Designing an antibody Fv against a HicA family toxin

The target is a HicA family toxin from a type II toxin-antitoxin system of Burkholderiaceae, and the sequence used may be just one domain of it. The binding site joins two stretches of helix and loop, one near the N-terminus and one farther along the chain.

Target sequence: MSKQQHYSNDKDLHRHVAGLVKQGWTFMKGKTHGKLVAPNGRRMSVAVSPSDRRGFENHVHQVERLQALPAAPTRTRKGKGR

Starting design: VH: QVQLQQSGAELVRPGTSVKISCKASGYSLKARYLGWVKQRPGHGLEWIGDIIIISGTINYNEKFKGKATLTADTSSSTAYMQLSSLTSEDSAVYFCATLGGFDSYWGQGTTLTVSS VL: DIQMTQSSSSFSVSLGDRTTITCKASEDISNYLAWFQQKPGNAPRLLISGASKLQTGVPSRFSGSGSGKDYTLSITSLQTEDVATYYCQQYGTNSYTFGGGTKLEIK

In silico complex, binder last:
């Protein structure tokens, strides 16, 4: 039993998240879902055990969606008004 | 329907390059690792590498780095494998396939013959 | 690379018999093991993933078992349509490898 970083029990998802981390994404462990933070500050969830193929496919689409967004705000919105 | 359709058989000379295509029909296939597998009689099956069409994410078998180059075109939903500096060792049937565990889709195969 | 060894390259079986095909990995692959069936002129077909999970549409006479380095594919009550070559494949590392294949023939 290795003490390596474990991102998901789904091997495709695990392999993809490992690649994102090498590209500068941050991973935070969770019980049923971990969290990924993109270099642009956007966040998403990662299933530890997705129930079917769509878990990985949705993950890939969400990564593409987040990468296309502007960088996340670095300040809170409260107290700012519009 | 979900389908992988490969380009046709190729007969080429040693020292040249060839580019094999794999068109993915179905929304879900564009977001999966689409693998390439080499099959020669007596040598079994060898995984070459894989690519995700919509992201361009690539993994290679180290044995095939320098031999195979994987690319994809999202607009046509097509993955490509280019094989360079061809020799008779490259004569094989090449498949594109998903290998990820829940299910598996395979193209029909592309026969490459490298002959002087 | 993890080497995958299938003990026999071919053997003959009788219709209706039970048969098993073995696959040994050079390292522990933690049940990241698939079995494929291939008939001449066709692409491989996934039968089993995760060492023991039967794929949709695959007859229940197929089953998979094993752990660590040692895995088996079982076919109970062999049918004529089961004549094929069977490959194991590990996907426990980023460098996937296949066994050499086991060809089943009818006596």
């Amino acid at each position: 039993m290795s003490k390596q970083q474990h991102y998901s029990n789904d091997k495709d998802l695990h392999r993809h998240v490992a690649g994102l981390v090498k590209q500068g994404w941050t991973f935070m462990k969770g019980k049923t879902h971990g969290k990924l933070v993109a270099p642009n500050g956007r966040r998403m969830s990662v299933a530890v055990s997705p129930s079917d193929r769509r878990g990985f496919e949705n993950h890939v689409h969400q990564v593409e969606r987040l990468q296309a967004l502007p960088a996340a705000p670095t300040r809170t919105r409260k107290g700012k008004g519009r | 329907q979900v389908q992988l359709q490969q380009s046709g058989a190729e007969l080429v000379r040693p020292g040249t390059s060839v580019k094999i295509s794999c068109k993915a029909s179905g929304y879900s296939l564009k977001a999966r690792y689409l693998g390439w597998v080499k099959q020669r009689p007596g040598h079994g099956l060898e995984w070459i590498g894989d690519i995700i069409i919509i992201s361009g994410t690539i993994n290679y078998n180290e044995k095939f780095k320098g031999k195979a180059t994987l690319t994809a075109d999202t607009s046509s939903s097509t993955a490509y494998m280019q094989l360079s500096s061809l020799t008779s060792e490259d004569s094989a049937v090449y498949f594109c396939a998903t290998l990820g565990g829940f299910d598996s889709y395979w193209g029909q195969g592309t026969t490459l013959t490298v002959s002087s | 690379d993890i080497q995958m060894t299938q003990s026999s390259s071919s053997f003959s079986v009788s219709l209706g018999d039970r048969t098993t095909i073995t696959c040994k990995a050079s390292e522990d692959i933690s049940n990241y093991l698939a079995w494929f069936q291939q008939k001449p002129g066709n692409a491989p077909r996934l039968l089993i993933s995760g060492a023991s999970k039967l794929q949709t549409g695959v007859p229940s006479r197929f089953s998979g078992s094993g752990s660590g380095k040692d895995y088996t594919l079982s076919i109970t009550s062999l049918q004529t349509e089961d004549v094929a070559t069977y490959y194991c494949q590990q996907y426990g590392t980023n460098s996937y490898t296949f066994g050499g294949g086991t060809k089943l023939e009818i006596k």

All structures and binding effects described here are computed predictions, and none is measured. Binder residues are marked VH or VL and numbered sequentially along each chain shown, so residues without a prefix belong to the target. Each trial alters the best design so far, called the baseline.

What happens with VH Y33→W, a larger ring, and VL Y32→E, an acid in place of a ring?

Result: Predicted affinity is much lower, and the starting design remains the baseline. VH Y33, in CDR-H1, lies against target D12, R15, H16 and F56, while VL Y32, in CDR-L1, touches K11 and hydrogen bonds to the N9 backbone. The variant cannot be placed reliably on the target, so its contacts are unknown.

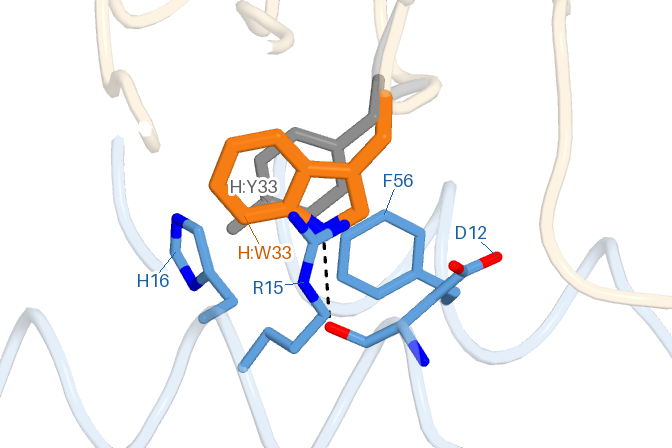
VH Y33→W beside target D12, R15, H16 and F56, with the old side chain gray, the new one orange and target residues blue. Only one of the repeated predictions is pictured each time, with dashes for its possible hydrogen bonds; the description keeps to bonds found in a majority of the models.

How do VL N94→P and VL Y96→F, both in CDR-L3, affect binding?

Result: This variant is expected to be a much weaker binder and is set aside. In the baseline, VL N94 rests against target R15 and VL Y96 hydrogen bonds to it. No dependable model of the new complex emerges, but phenylalanine lacks tyrosine's hydroxyl and proline restricts the backbone, so either may loosen the hold on R15.

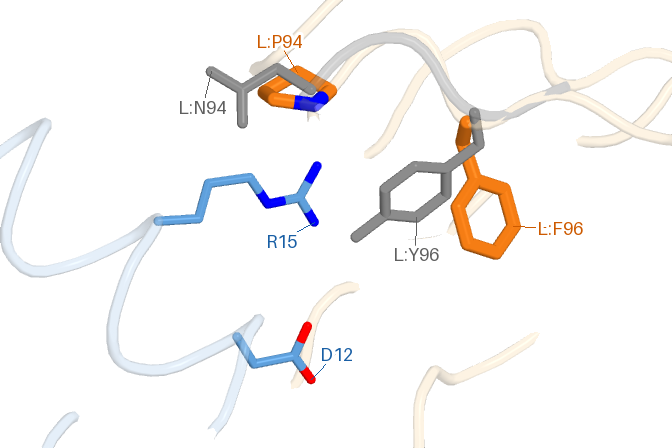
VL Y96→F and VL N94→P overlaid on the baseline pose, near target D12 and R15.

What if CDR-H1 takes VH S28→Y and VH Y33→T?

Result: Predicted affinity is far lower, so the baseline stands. VH S28 originally touches target E57, and the variant's binding geometry is uncertain. Tyrosine may crowd that spot, or threonine may be too short to cover the surface beneath the VH Y33 ring.

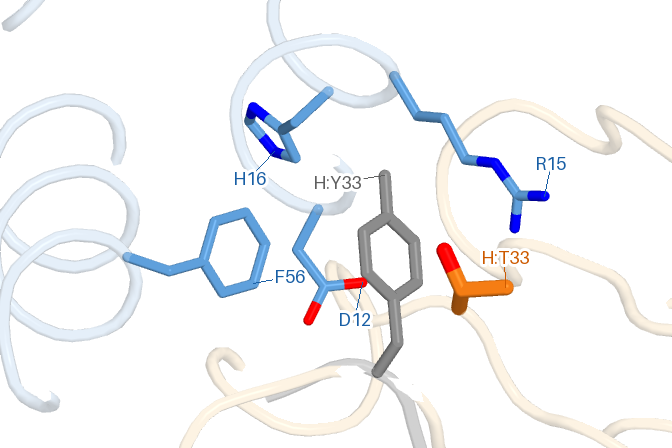
VH Y33→T with target D12, R15, H16 and F56.

What follows from VH I54→M in CDR-H2 and VH G101→Q in CDR-H3?

Result: The design is expected to be a stronger binder, and both changes enter the baseline. VH I54 lies against target V60, H61 and E64, and methionine keeps H61 and E64. VH Q101 just reaches D10, where glycine has no steady contact. Meanwhile VH A31 loses H61, and the VL G92 backbone loses its hydrogen bond to K11. These contacts do not readily explain the gain, and neither change can be credited alone.

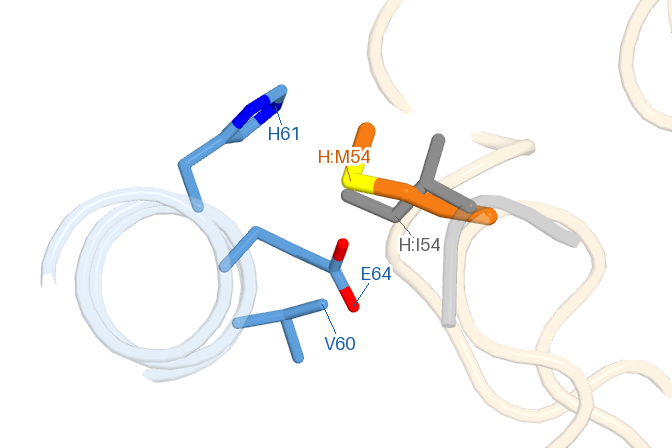
VH I54→M with target V60, H61 and E64.

How does the design respond to VH A31→R in CDR-H1 and VH D50→T in CDR-H2?

Result: Its predicted affinity is much lower, and neither change is kept. Arginine retains alanine's contacts with target E57 and V60 and adds H61, but threonine gives up the salt bridge from VH D50 to R15. VH Y33 and VL N94 also stop pressing against R15, and VH M54 leaves H61, although VL Y91 and VL T93 gain backbone hydrogen bonds to R15. A plausible reading is that R15 needs its acidic partner.

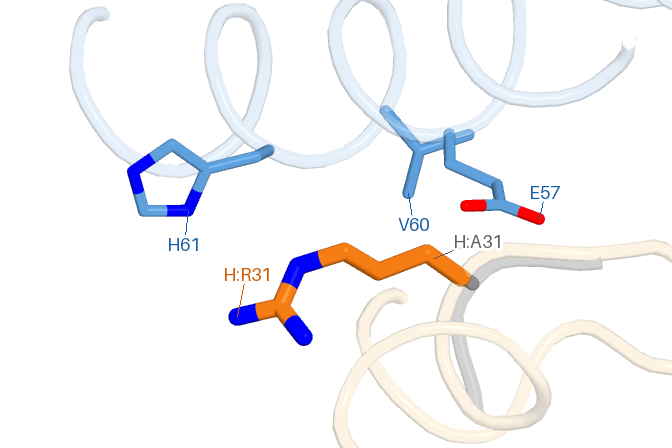
VH A31→R with target E57, V60 and H61.

What comes of VH T57→L in CDR-H2 together with VL Y91→E in CDR-L3?

Result: Predicted affinity is higher, and both changes are carried forward. Like the tyrosine before it, VL E91 lies along target K11, but it also forms a salt bridge with that lysine. VH position 57 only grazes H16 with either side chain. Elsewhere, the VH L99 backbone gains a hydrogen bond to K11, VH Q101 settles against D10, and VL Y32 trades its hydrogen bond to the N9 backbone for one to H6. Charge pairing is a likely contributor, though the trial does not isolate it.

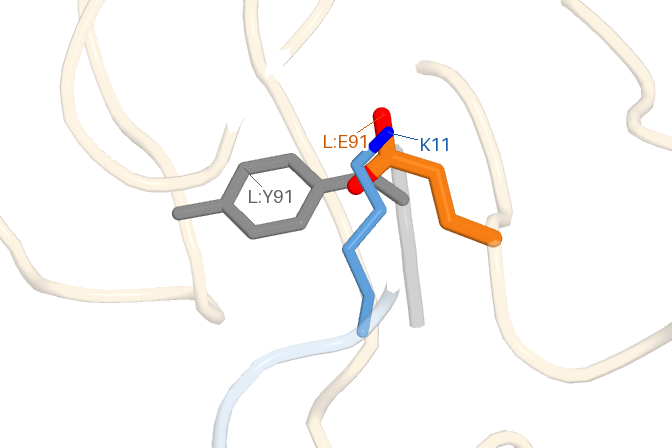
VL Y91→E with target K11.

What is the effect of VH Y33→D with VH F102→T in CDR-H3?

Result: A much weaker binder is expected, and the baseline is unchanged. There, VH Y33 covers target D12, R15 and F56, and VH F102 lies across S51, D52 and R53. The variant has no trustworthy placement. Small polar side chains probably cannot replace the broad contact of these rings, and aspartate may also repel D12.

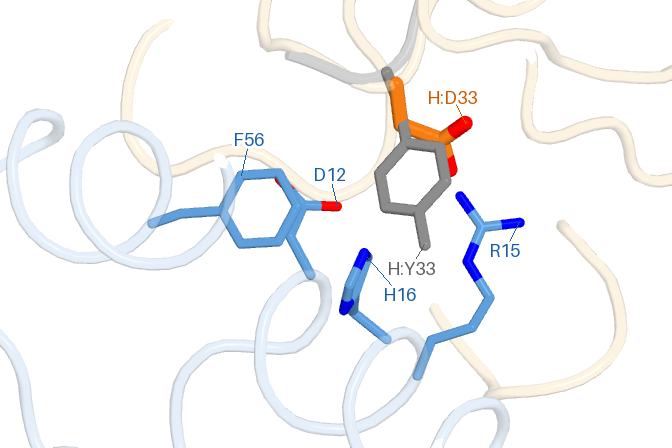
VH Y33→D overlaid on the baseline pose, with target D12, R15, H16 and F56.

Where do VH A31→G and VL E91→M lead?

Result: They give a far lower predicted affinity and are dropped. Glycine removes the methyl group with which VH A31 meets target E57 and V60, and neutral methionine cannot reproduce the salt bridge from VL E91 to K11. Either loss could matter, but the new interface is too uncertain to tell.

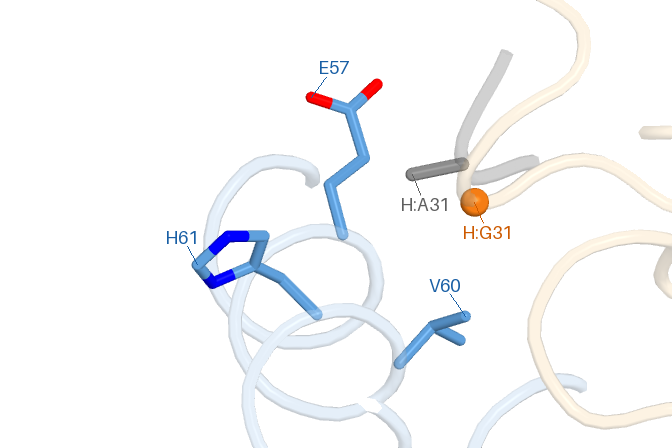
VH A31→G with target E57, V60 and H61.

What about VH R32→T in CDR-H1 paired with VL Y32→R?

Result: The pair is expected to make a much weaker binder and is not adopted. VH R32 forms a salt bridge with target E57, despite sitting near the positive R53, whereas threonine only brushes F56. VL Y32 hydrogen bonds to H6, H14 and the S8 backbone and lies against K11 and H14, while arginine merely rests on H14. VL N94 also loses a backbone hydrogen bond to R15. These losses appear to outweigh any relief of repulsion near R53.

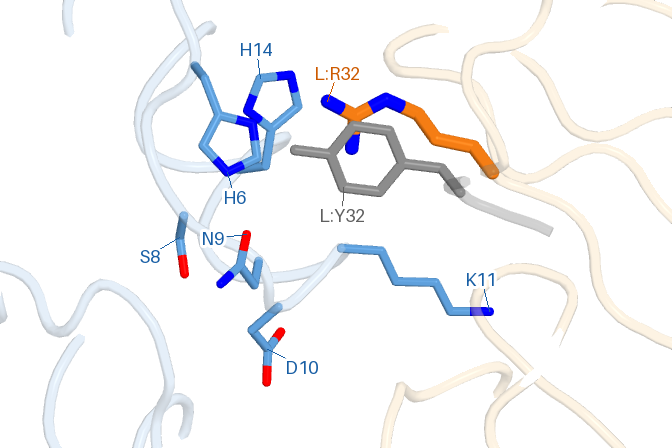
VL Y32→R among target H6, S8, N9, D10, K11 and H14.

How does CDR-H2 fare with VH S55→N and VH L57→R?

Result: Predicted affinity is much lower, so the baseline stays. VH S55 has only a faint contact with target E64, as VH L57 does with H16. Such light contacts do not explain so large a drop, and the variant yields no reliable complex to inspect.

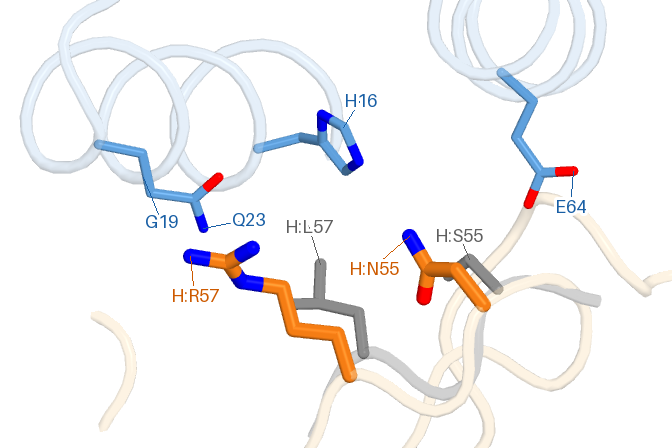
VH L57→R and VH S55→N overlaid on the baseline pose, near target H16, G19, Q23 and E64.

What happens when VH Y33→D comes with VH D103→Y in CDR-H3?

Result: The variant is expected to be a far weaker binder and is discarded. Its position on the target is unresolved. It lacks both the ring that covers D12, R15 and F56 and the acid that forms a salt bridge with R53, and either absence might account for the result.

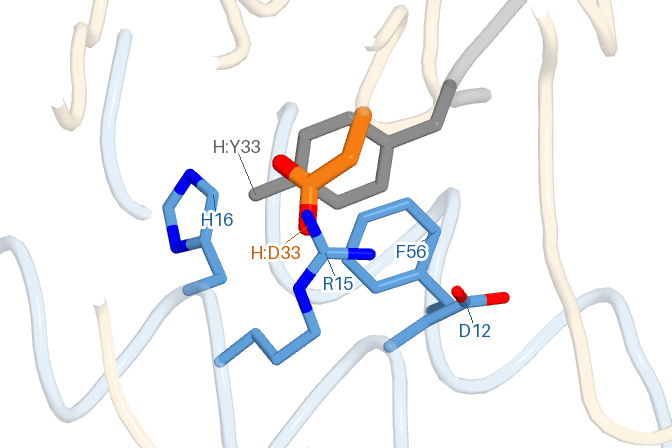
VH Y33→D with target D12, R15, H16 and F56.

What do the neighbouring changes VH F102→L and VH D103→S do?

Result: They leave predicted affinity much lower and are not retained. In the baseline, both residues engage target R53, one through a ring that also spans S51 and D52, the other through charge. Leucine is hydrophobic but not flat, and serine is polar but uncharged. This suggests that shape or charge matters here, though there is no dependable pose to confirm it.

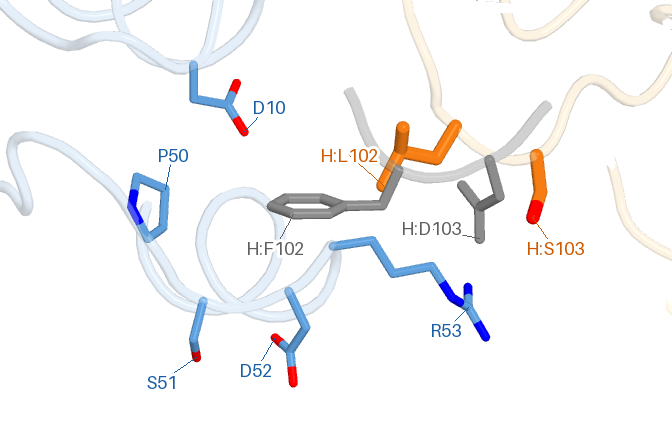
VH F102→L and VH D103→S with target D10, P50, S51, D52 and R53.

How does binding respond to VH S55→V and VL Y32→P?

Result: Predicted affinity is far lower, and the baseline holds. The new contacts cannot be assigned. Proline could not supply the side-chain hydrogen bonds that VL Y32 makes around target H6, S8 and H14, which is one possible cause. A cost from branched valine near E64 cannot be excluded.

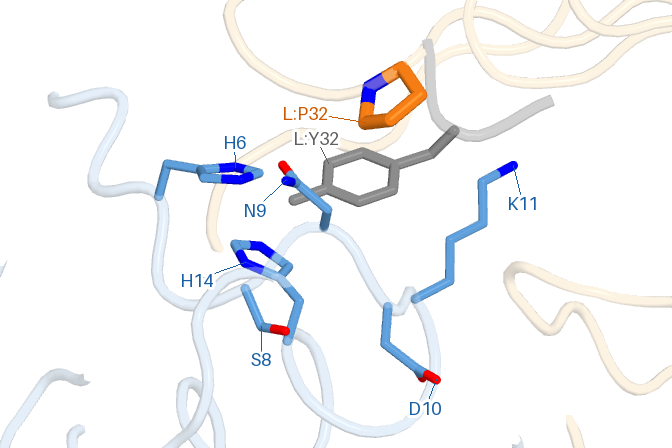
VL Y32→P among target H6, S8, N9, D10, K11 and H14.

What if VH R32→N accompanies VH Y33→F, which removes only a hydroxyl?

Result: This design is expected to be a much weaker binder, and neither change is taken up. VH N32 still touches target E57, but a hydrogen bond replaces the salt bridge. VH F33 keeps R15 and F56 while exchanging D12 for H16. VH S55 and VH L57 also close in on H16, the serine with a hydrogen bond. These additions seem not to compensate for the missing charge, the missing hydroxyl, or both.

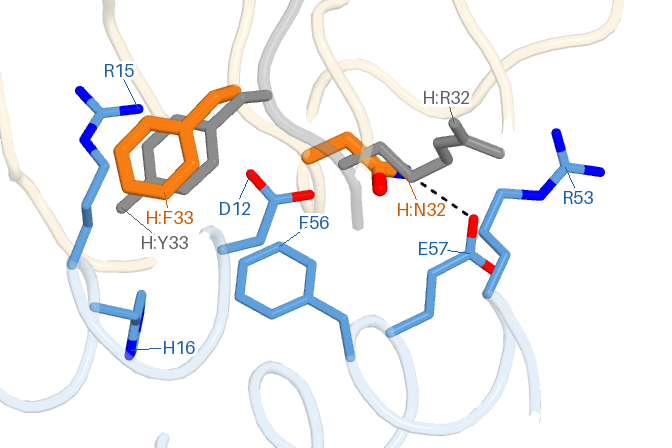
VH Y33→F and VH R32→N with target D12, R15, H16, R53, F56 and E57.

What follows from VH Y33→N and VL E91→D, a shorter acid?

Result: Much lower affinity is predicted, so the baseline is retained. Aspartate keeps the negative charge but may not reach target K11 as well, and asparagine offers less surface to D12, R15 and F56 than tyrosine. With no settled model of the complex, both explanations remain tentative.

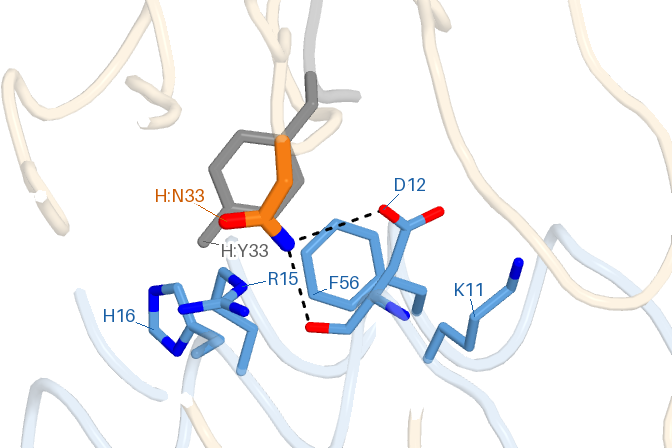
VH Y33→N with target K11, D12, R15, H16 and F56.

How does the design fare with VH Y33→E and, in CDR-H3, VH G100→N?

Result: It is expected to be a far weaker binder, and the changes are left out. Glutamate would put an acid where the tyrosine ring meets target D12. VH G100 only skims K11 and D12, but a side chain there might crowd the interface or reshape the loop. The variant's placement is too doubtful to distinguish these effects.

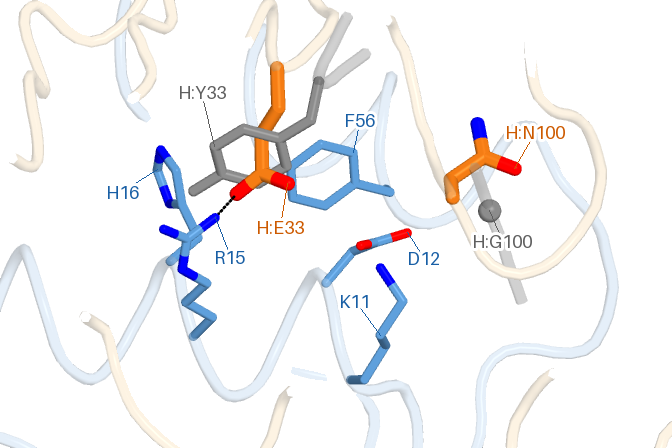
VH Y33→E and VH G100→N with target K11, D12, R15, H16 and F56.

The best design overall carries VH I54→M, VH T57→L, VH G101→Q and VL Y91→E. Its predicted affinity is much higher than that of the starting design, and its interface is modelled with confidence.

Final design: VH: QVQLQQSGAELVRPGTSVKISCKASGYSLKARYLGWVKQRPGHGLEWIGDIIIMSGLINYNEKFKGKATLTADTSSSTAYMQLSSLTSEDSAVYFCATLGQFDSYWGQGTTLTVSS VL: DIQMTQSSSSFSVSLGDRTTITCKASEDISNYLAWFQQKPGNAPRLLISGASKLQTGVPSRFSGSGSGKDYTLSITSLQTEDVATYYCQQEGTNSYTFGGGTKLEIK

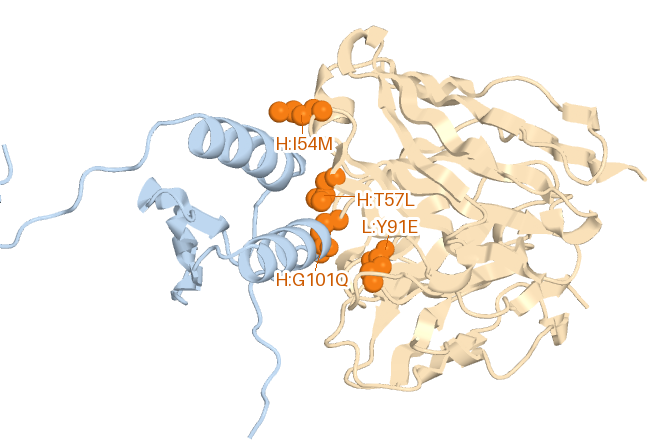
The whole final complex, with the target pale blue, the binder pale orange and side chains that differ from the start as orange spheres.

What, then, does this target want from a binder? Because the changes come in pairs, preferences at single positions are inferences. The predictions favor opposite charges at the target's charged side chains: VL E91 for K11, VH D50 for R15, VH D103 for R53 and VH R32 for E57. Hydrogen bonds support these pairs, from the VH L99 backbone to K11, from VL Y96 and the VL N94 backbone to R15, and from VH Y105 to R53.

They also favor aromatic rings, with tyrosine at VH 33 over D12, R15 and F56, tyrosine at VL 32 by H6, K11 and H14, and phenylalanine at VH 102 across S51 to R53. Nonpolar VH A31, VH I52 and VH M54 cover the helix around V60, while polar VH Q101 meets D10.

The predictions argue against neutralizing the salt bridges or replacing those rings, especially VH Y33, where every variant tried fares much worse. Even conservative substitutions, and changes at lightly touching positions such as VH S55 and VH G100, call for caution.